The surface this binder covered in the models ran along the exposed edge of a beta strand, with helices on either side and loops at one end. It belonged to the target, an SDR family NAD(P)-dependent oxidoreductase from the Terrabacteria group, possibly just one domain of it. Every structure and binding change here was computed, and none was measured at the bench.

The target: MQERKVCLITGGGKALLKDGKPGAIGYGIAHVFAAEGYNLVITGRNVKKLESAKEELESLYGIEVLPLQGDVAAGNDNEETVRAVIESAISRFGRLDVLINNARPRLRAFH

Our starting minibinder, 84 residues long: EDEIIIEIELDDGTTLAFRSSSTLENLVRSASDDEIDELLDEMLKHFSMFLQILRSAGINAPIYFVVESPDEGPLVVLKLSSSQ

The predicted pose of the binder on its target:
Amino acid sequence: MQERKVCLITGGGKALLKDGKPGAIGYGIAHVFAAEGYNLVITGRNVKKLESAKEELESLYGIEVLPLQGDVAAGNDNEETVRAVIESAISRFGRLDVLINNARPRLRAFH
Amino acid sequence: EDEIIIEIELDDGTTLAFRSSSTLENLVRSASDDEIDELLDEMLKHFSMFLQILRSAGINAPIYFVVESPDEGPLVVLKLSSSQ
Repeated sequence: MQERKVCLITGGGKALLKDGKPGAIGYGIAHVFAAEGYNLVITGRNVKKLESAKEELESLYGIEVLPLQGDVAAGNDNEETVRAVIESAISRFGRLDVLINNARPRLRAFH
Repeated sequence: EDEIIIEIELDDGTTLAFRSSSTLENLVRSASDDEIDELLDEMLKHFSMFLQILRSAGINAPIYFVVESPDEGPLVVLKLSSSQ
């Protein structure tokens, strides 16, 4: 069991806006926890975004990132996927200290 | 283009804050009050599922729920099952 605290963030893959700025709330949260010395578990549907996040966060902060592909969004029937993600996080790190559920709802536009 | 300020209070009293940008490409469309309530209910059920899985595995980690609203922005962080 490792001593570094572990944060799991749903939707933590790297996303950029058209102007190059970070475009995902989950990725911003990942930066904050990585800067505090947490190892990370990040989930999302897009493997390339997850691997890009892992590369950058490990390089910048010296922590370990475990990317787990999976659809954990709200509104989907995904209990088995969520269970598998949590199992993998515990198997890799032996602990889980914080969970950030960043599963944004897809609301219809107002007005 | 808008900055999002999210604050997360950890169990040891530390407050983490960050600013982020969000894109408009996937932003919400017009919705009725009933549609909004239904989506929020789905999110709470999804959150409860995470909680049940964590607790069945013997994990008491706090869970933070981040919600983005078109009118108020991505401001809501709900901390559930903080036991201490």

Each design mutated the baseline, the best binder up to that point.

## Design 1: H46R, I59F

As a variant of the baseline, H46R with I59F was a weaker predicted binder. In the binder's second helix, His46 had hydrogen-bonded to the target's Val72 backbone, while loop residue Ile59 lay against the target's Ile90 and Leu96. Either larger replacement might have crowded its site, but the variant could not be placed reliably. We kept the starting design.

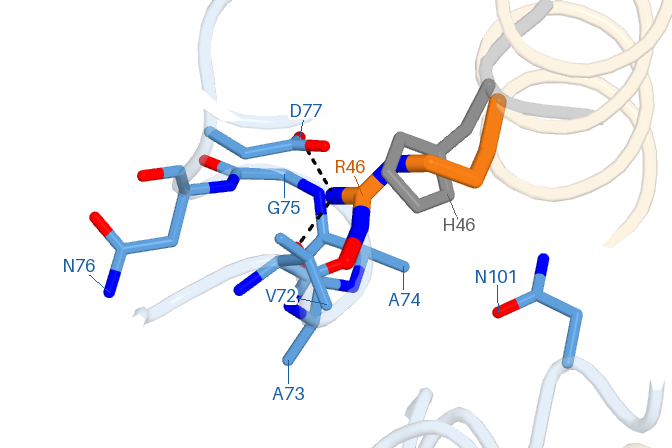
H46R near the target's Val72, Ala73 and Ala74, with the old side chain gray, the new one orange and target residues blue. Each close-up shows one of several predicted models, with close polar atoms joined by dashes; the text goes by what most predictions agree on, which may be fewer bonds.

## Design 2: S56K, F65T

The S56K, F65T variant probably bound far more strongly. On the binder's third strand, Phe65 had only leaned on the target's Asn101; threonine added a hydrogen bond, and the binder's Met43 also reached that asparagine. Lys56 brought a positive charge near the target's Arg83, hardly an obvious benefit. The polar contact was the likelier explanation, though neither mutation was tested alone. Both entered the baseline.

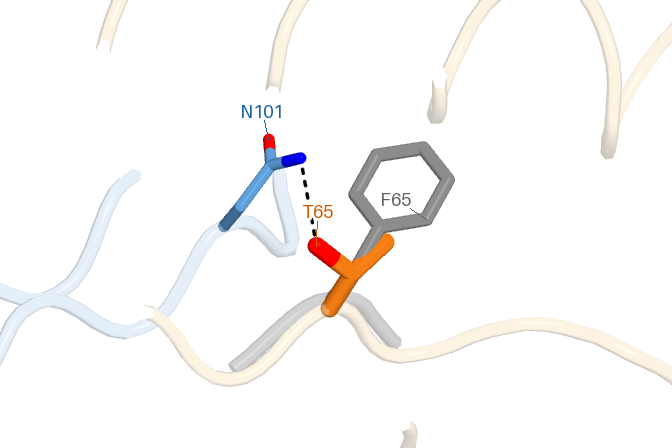
F65T beside the target's Asn101.

## Design 3: L16M, M43N

With L16M and M43N made, binding was likely to be much poorer. On the binder's second strand, Met16 kept leucine's contacts and added the target's Tyr38. In the second helix, however, the shorter Asn43 lost methionine's packing on the target's Asn101 and Asn102, along with a backbone hydrogen bond. Reach may have mattered there. Neither mutation was retained.

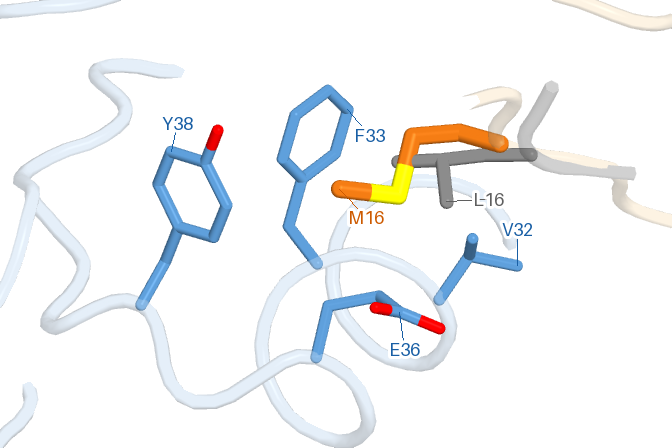
L16M among the target's Val32, Phe33, Glu36 and Tyr38.

## Design 4: F18L, M43T, H46D

In the F18L, M43T, H46D variant, the binder's modelled hold was much weaker. Leu18, on the second strand, lost phenylalanine's contacts with the target's Ile29 and Val32. Thr43 found no stable partner, and Asp46 gave up histidine's bond to the target's Val72. All three side chains had shrunk, so any could have contributed. The baseline stood.

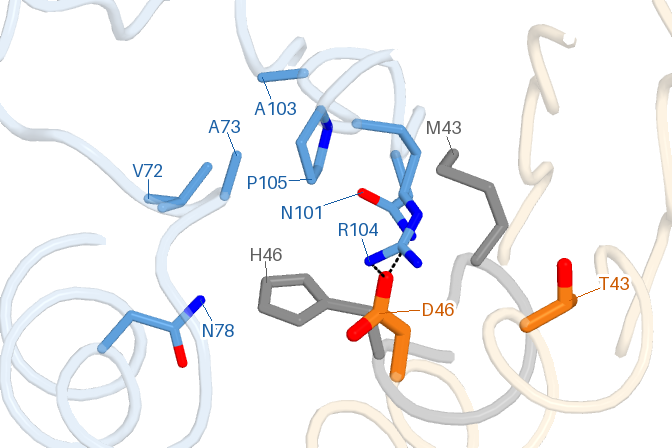
H46D and M43T near the target's Val72, Ala73 and Asn101.

## Design 5: F47V, L54F, A57R

As a variant of the baseline, F47V with L54F and A57R was a stronger predicted binder. All three sat in the second helix. Leu54 had touched the target's Ile86; phenylalanine also reached Leu96 and Leu99, plausibly filling that hydrophobic patch better. Arg57 formed a salt bridge with the target's Glu87, where alanine had no steady contact. Position 47 remained marginal. We carried all three forward, unable to divide the credit.

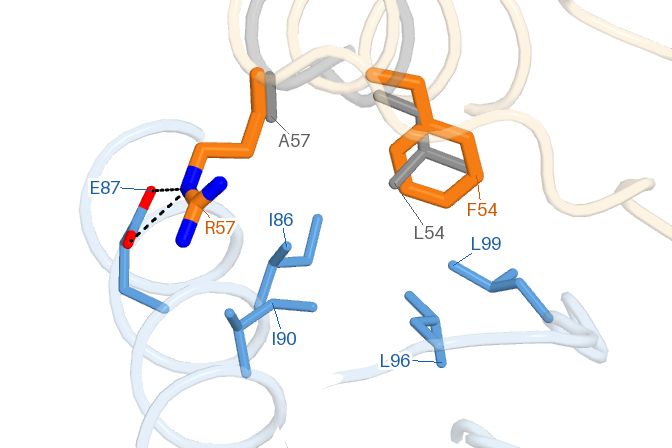
L54F and A57R with the target's Ile86, Glu87, Leu96 and Leu99.

## Design 6: I63A

The I63A variant probably bound far less strongly. On the binder's third strand, Ile63 had rested on the target's Leu99. Alanine lost that contact and the binder shifted, suggesting that this hydrophobic side chain helped seat it. Isoleucine stayed.

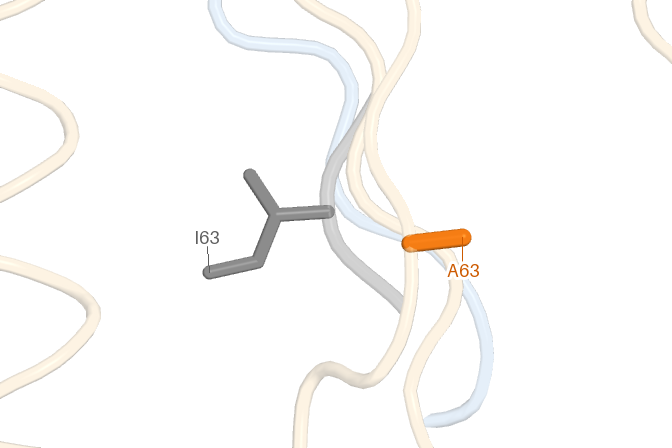
I63A, with the old binder laid onto the new pose and no target residue close enough to draw.

## Design 7: I63F

With I63F made, binding was likely to be much poorer. Phenylalanine touched the target's Leu99 and Asn101, but the binder's Met43 lost its packing and backbone bond to Asn101. Taken with alanine, this suggested a site that needed isoleucine's size and shape. We left the baseline alone.

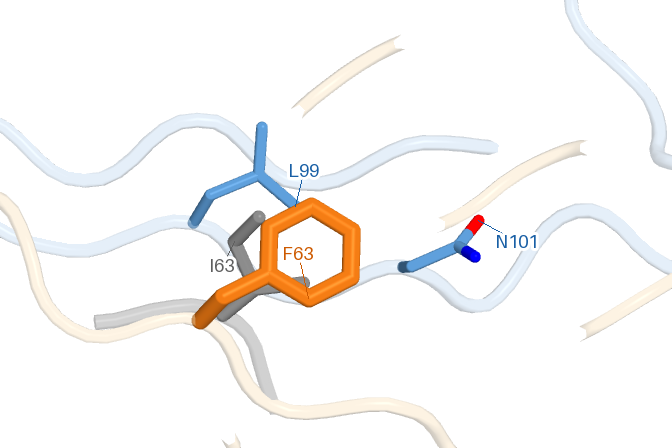
I63F beside the target's Leu99 and Asn101.

## Design 8: L16M

In the L16M variant, the binder's predicted hold was weaker. Methionine again kept the target's Val32, Phe33 and Glu36 and added Tyr38, so the contacts did not explain the loss. Perhaps its flexible chain fitted less snugly than branched leucine, which we kept. The larger drop in design 3 now pointed toward M43N as an additional cost.

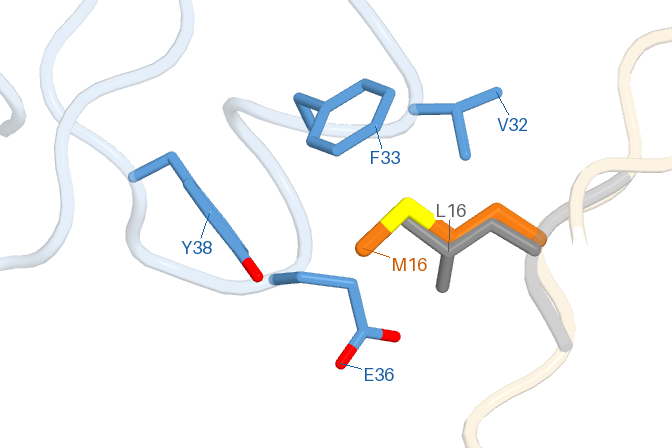
L16M against the target's Val32, Phe33, Glu36 and Tyr38.

## Design 9: I53A, P62A

As a variant of the baseline, I53A with P62A was a far weaker predicted binder. The binder's helical Ile53 had covered the target's Arg83 and Ile86, and Pro62, just before the third strand, had made a backbone hydrogen bond with the target's Leu99. No dependable pose emerged, so lost packing and a looser loop remained guesses. Both mutations were dropped.

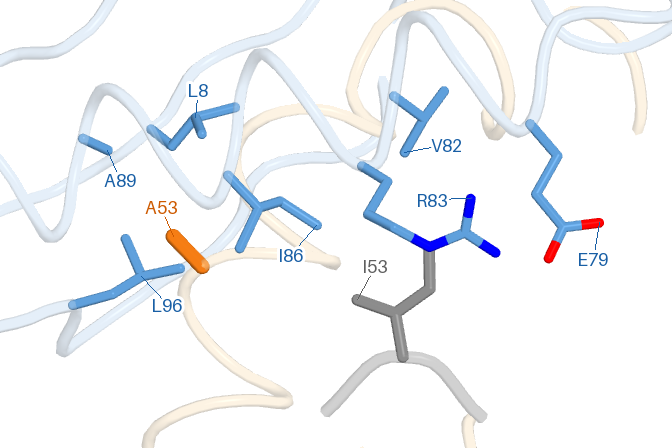
I53A, laid onto the earlier design's pose, near the target's Val82, Arg83 and Ile86.

## Design 10: L16Y

The L16Y variant probably bound much less strongly. Tyrosine still met the target's Val32 and Glu36 but lost Phe33. With methionine also disfavored, this helix face seemed to prefer compact, branched leucine, which remained.

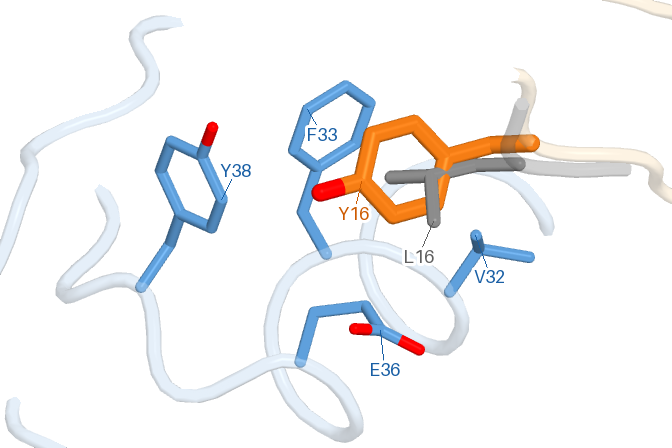
L16Y near the target's Val32, Phe33 and Glu36.

## Design 11: F50L, R57A, V66E

With F50L, R57A and V66E made, binding was likely to be far poorer. The binder's Phe50 had contacted the target's Val82, Leu99 and Asn101, Arg57 had paired with Glu87, and Val66 had bonded backbone to backbone with Asn101. The mutations shrank a hydrophobic anchor, removed a salt-bridge partner and put charge on the pairing strand. Without a trustworthy pose, we could not single one out. None was kept.

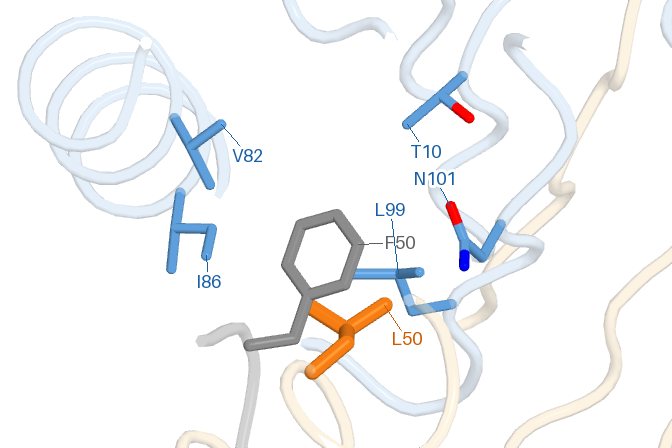
F50L, laid onto the earlier design's pose, near the target's Val82, Leu99 and Asn101.

## Design 12: M49E, P62R

In the M49E, P62R variant, the binder's computed hold was much weaker. Met49, in the second helix, had lain against the target's Glu79 and Val82, where glutamate might have been repelled. Arginine also removed the loop's rigid proline. The placement was too uncertain to check either idea, and the baseline remained.

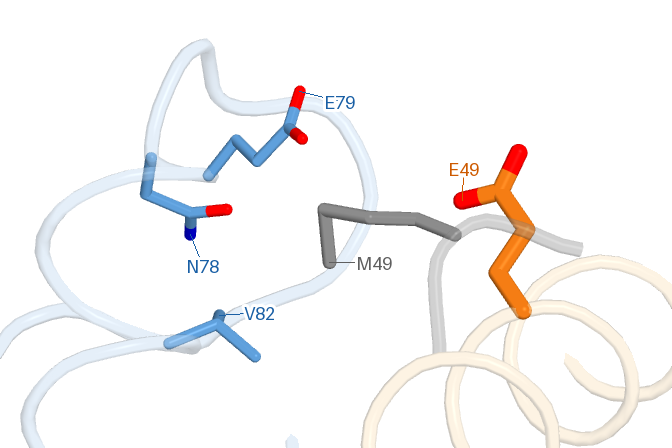
M49E, laid onto the earlier design's pose, near the target's Glu79 and Val82.

## Design 13: I8V

As a variant of the baseline, I8V was a much weaker predicted binder. From the first strand, Ile8 had reached the target's Ile29 and Phe33. Valine, just one carbon smaller, only grazed Phe33, suggesting that this patch needed the full reach. We retained isoleucine.

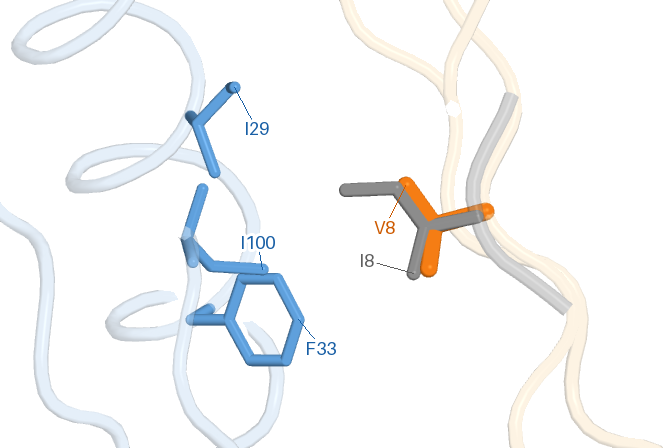
I8V near the target's Ile29, Phe33 and Ile100.

## Design 14: S20D, A61S

The S20D, A61S variant probably bound far less strongly. Position 20, on the second strand, scarcely met the target either way. In the binder's loop, Ser61 gained a hydrogen bond to the target's Leu96 backbone but lost alanine's packing on Leu96 and Val98; the binder's Ile59 also left Leu96. That may have been a poor trade, though Asp20 could have contributed. Neither stayed.

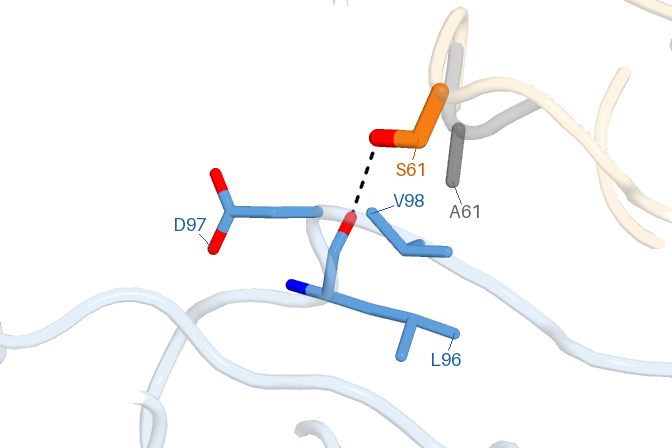
A61S beside the target's Leu96, Asp97 and Val98.

## Design 15: F18E, E38Y, E68D

With F18E, E38Y and E68D made, binding was likely to be poorer. Helical Tyr38 gained contacts with the target's Pro105 and Phe110, and Asp68, on the third strand, formed a salt bridge with Arg104. But Glu18 lost phenylalanine's contact with the target's Pro22 and put charge against Gly28 and Val32, possibly outweighing those gains. The baseline held.

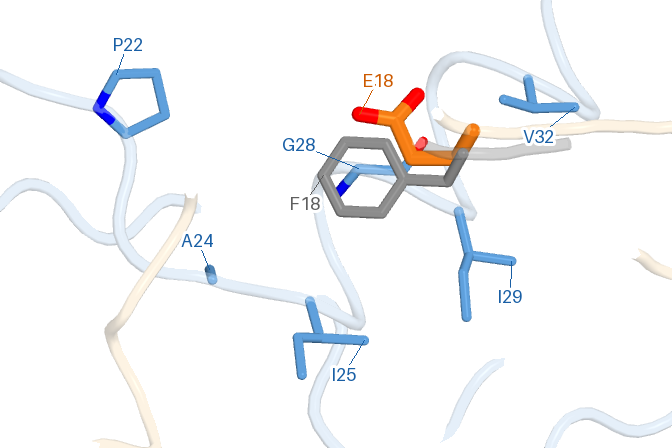
F18E near the target's Pro22, Gly28 and Val32.

## Design 16: L39N

In the L39N variant, the binder's predicted hold was stronger. Leu39, in the second helix, had packed against the target's Pro105, whereas asparagine only brushed that arginine-bearing loop. The benefit may have been indirect: the binder's Glu38 and Asp2 gained salt bridges to the target's Arg106 and Lys21, respectively, and its Ile6 reached Ile29. This became the baseline.

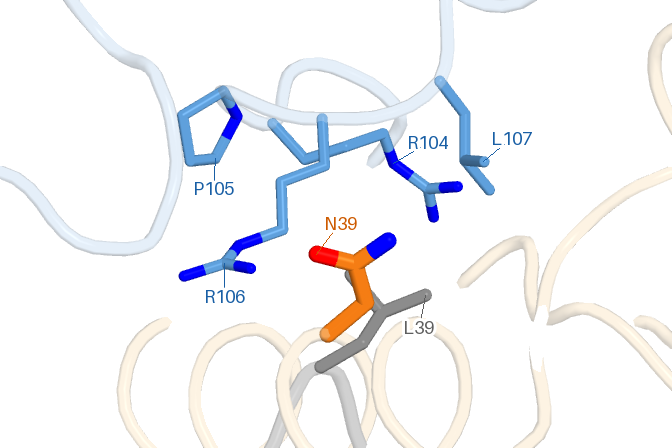
L39N beside the target's Arg104, Pro105, Arg106 and Leu107.

## Design 17: E42D, M49P

As a variant of the baseline, E42D with M49P was a far weaker predicted binder. The shorter Asp42 lost the target's Ala74 and Gly75, while Pro49 kept Val82 but lost Glu79. The binder shifted, perhaps because proline disturbed its second helix. Both mutations were discarded.

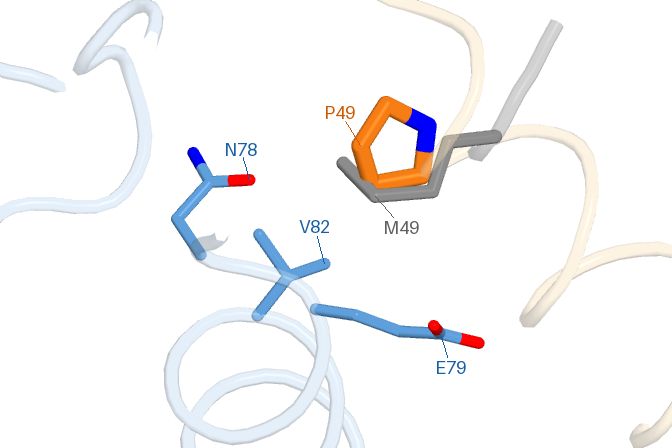
M49P near the target's Asn78, Glu79 and Val82.

## What the predictions favored

Design 16 was the best overall, carrying L39N, F47V, L54F, S56K, A57R and F65T. It had a confidently modelled interface and was predicted to bind far better than the start.

Its sequence: EDEIIIEIELDDGTTLAFRSSSTLENLVRSASDDEIDENLDEMLKHVSMFLQIFRKRGINAPIYTVVESPDEGPLVVLKLSSSQ

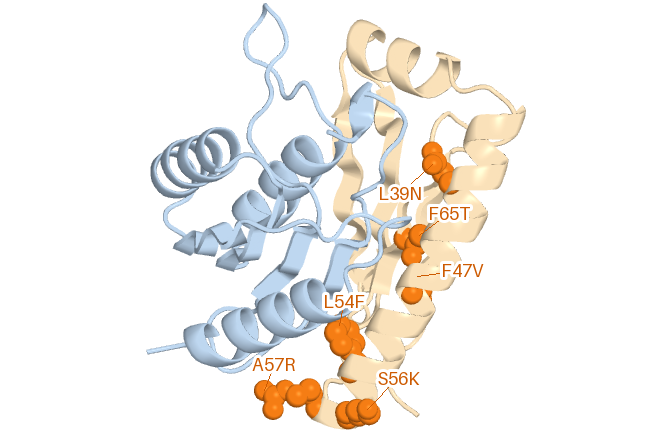
The final complex, with the target pale blue, the binder pale orange and side chains that differ from the start as orange spheres.

The predictions favored a binder strand paired with the target's Leu99 and Asn101, flanked by closely fitted hydrophobic side chains. Single mutations made the clearest case for the binder's Ile63 against Leu99, and its Ile8 and Leu16 around Phe33. Grouped mutations more tentatively supported Phe18 on the target's Val32 helix, and Met49, Phe50, Ile53 and Phe54 over Val82, Ile86 and Leu99.

Around the target's Asn101 and nearby loops, the models favored the binder's long Met43, hydrogen-bonding His46 and Thr65, and polar Asn39. At the edges, they paired the binder's Arg57 with Glu87 and its Glu38 with Arg106.

The changes to avoid, by these predictions, were trimming hydrophobic anchors, enlarging positions 16 or 63 and, less certainly, putting acids at 18 or 49, replacing Pro62 or inserting proline into the second helix. Extra contacts alone did not ensure better predicted binding.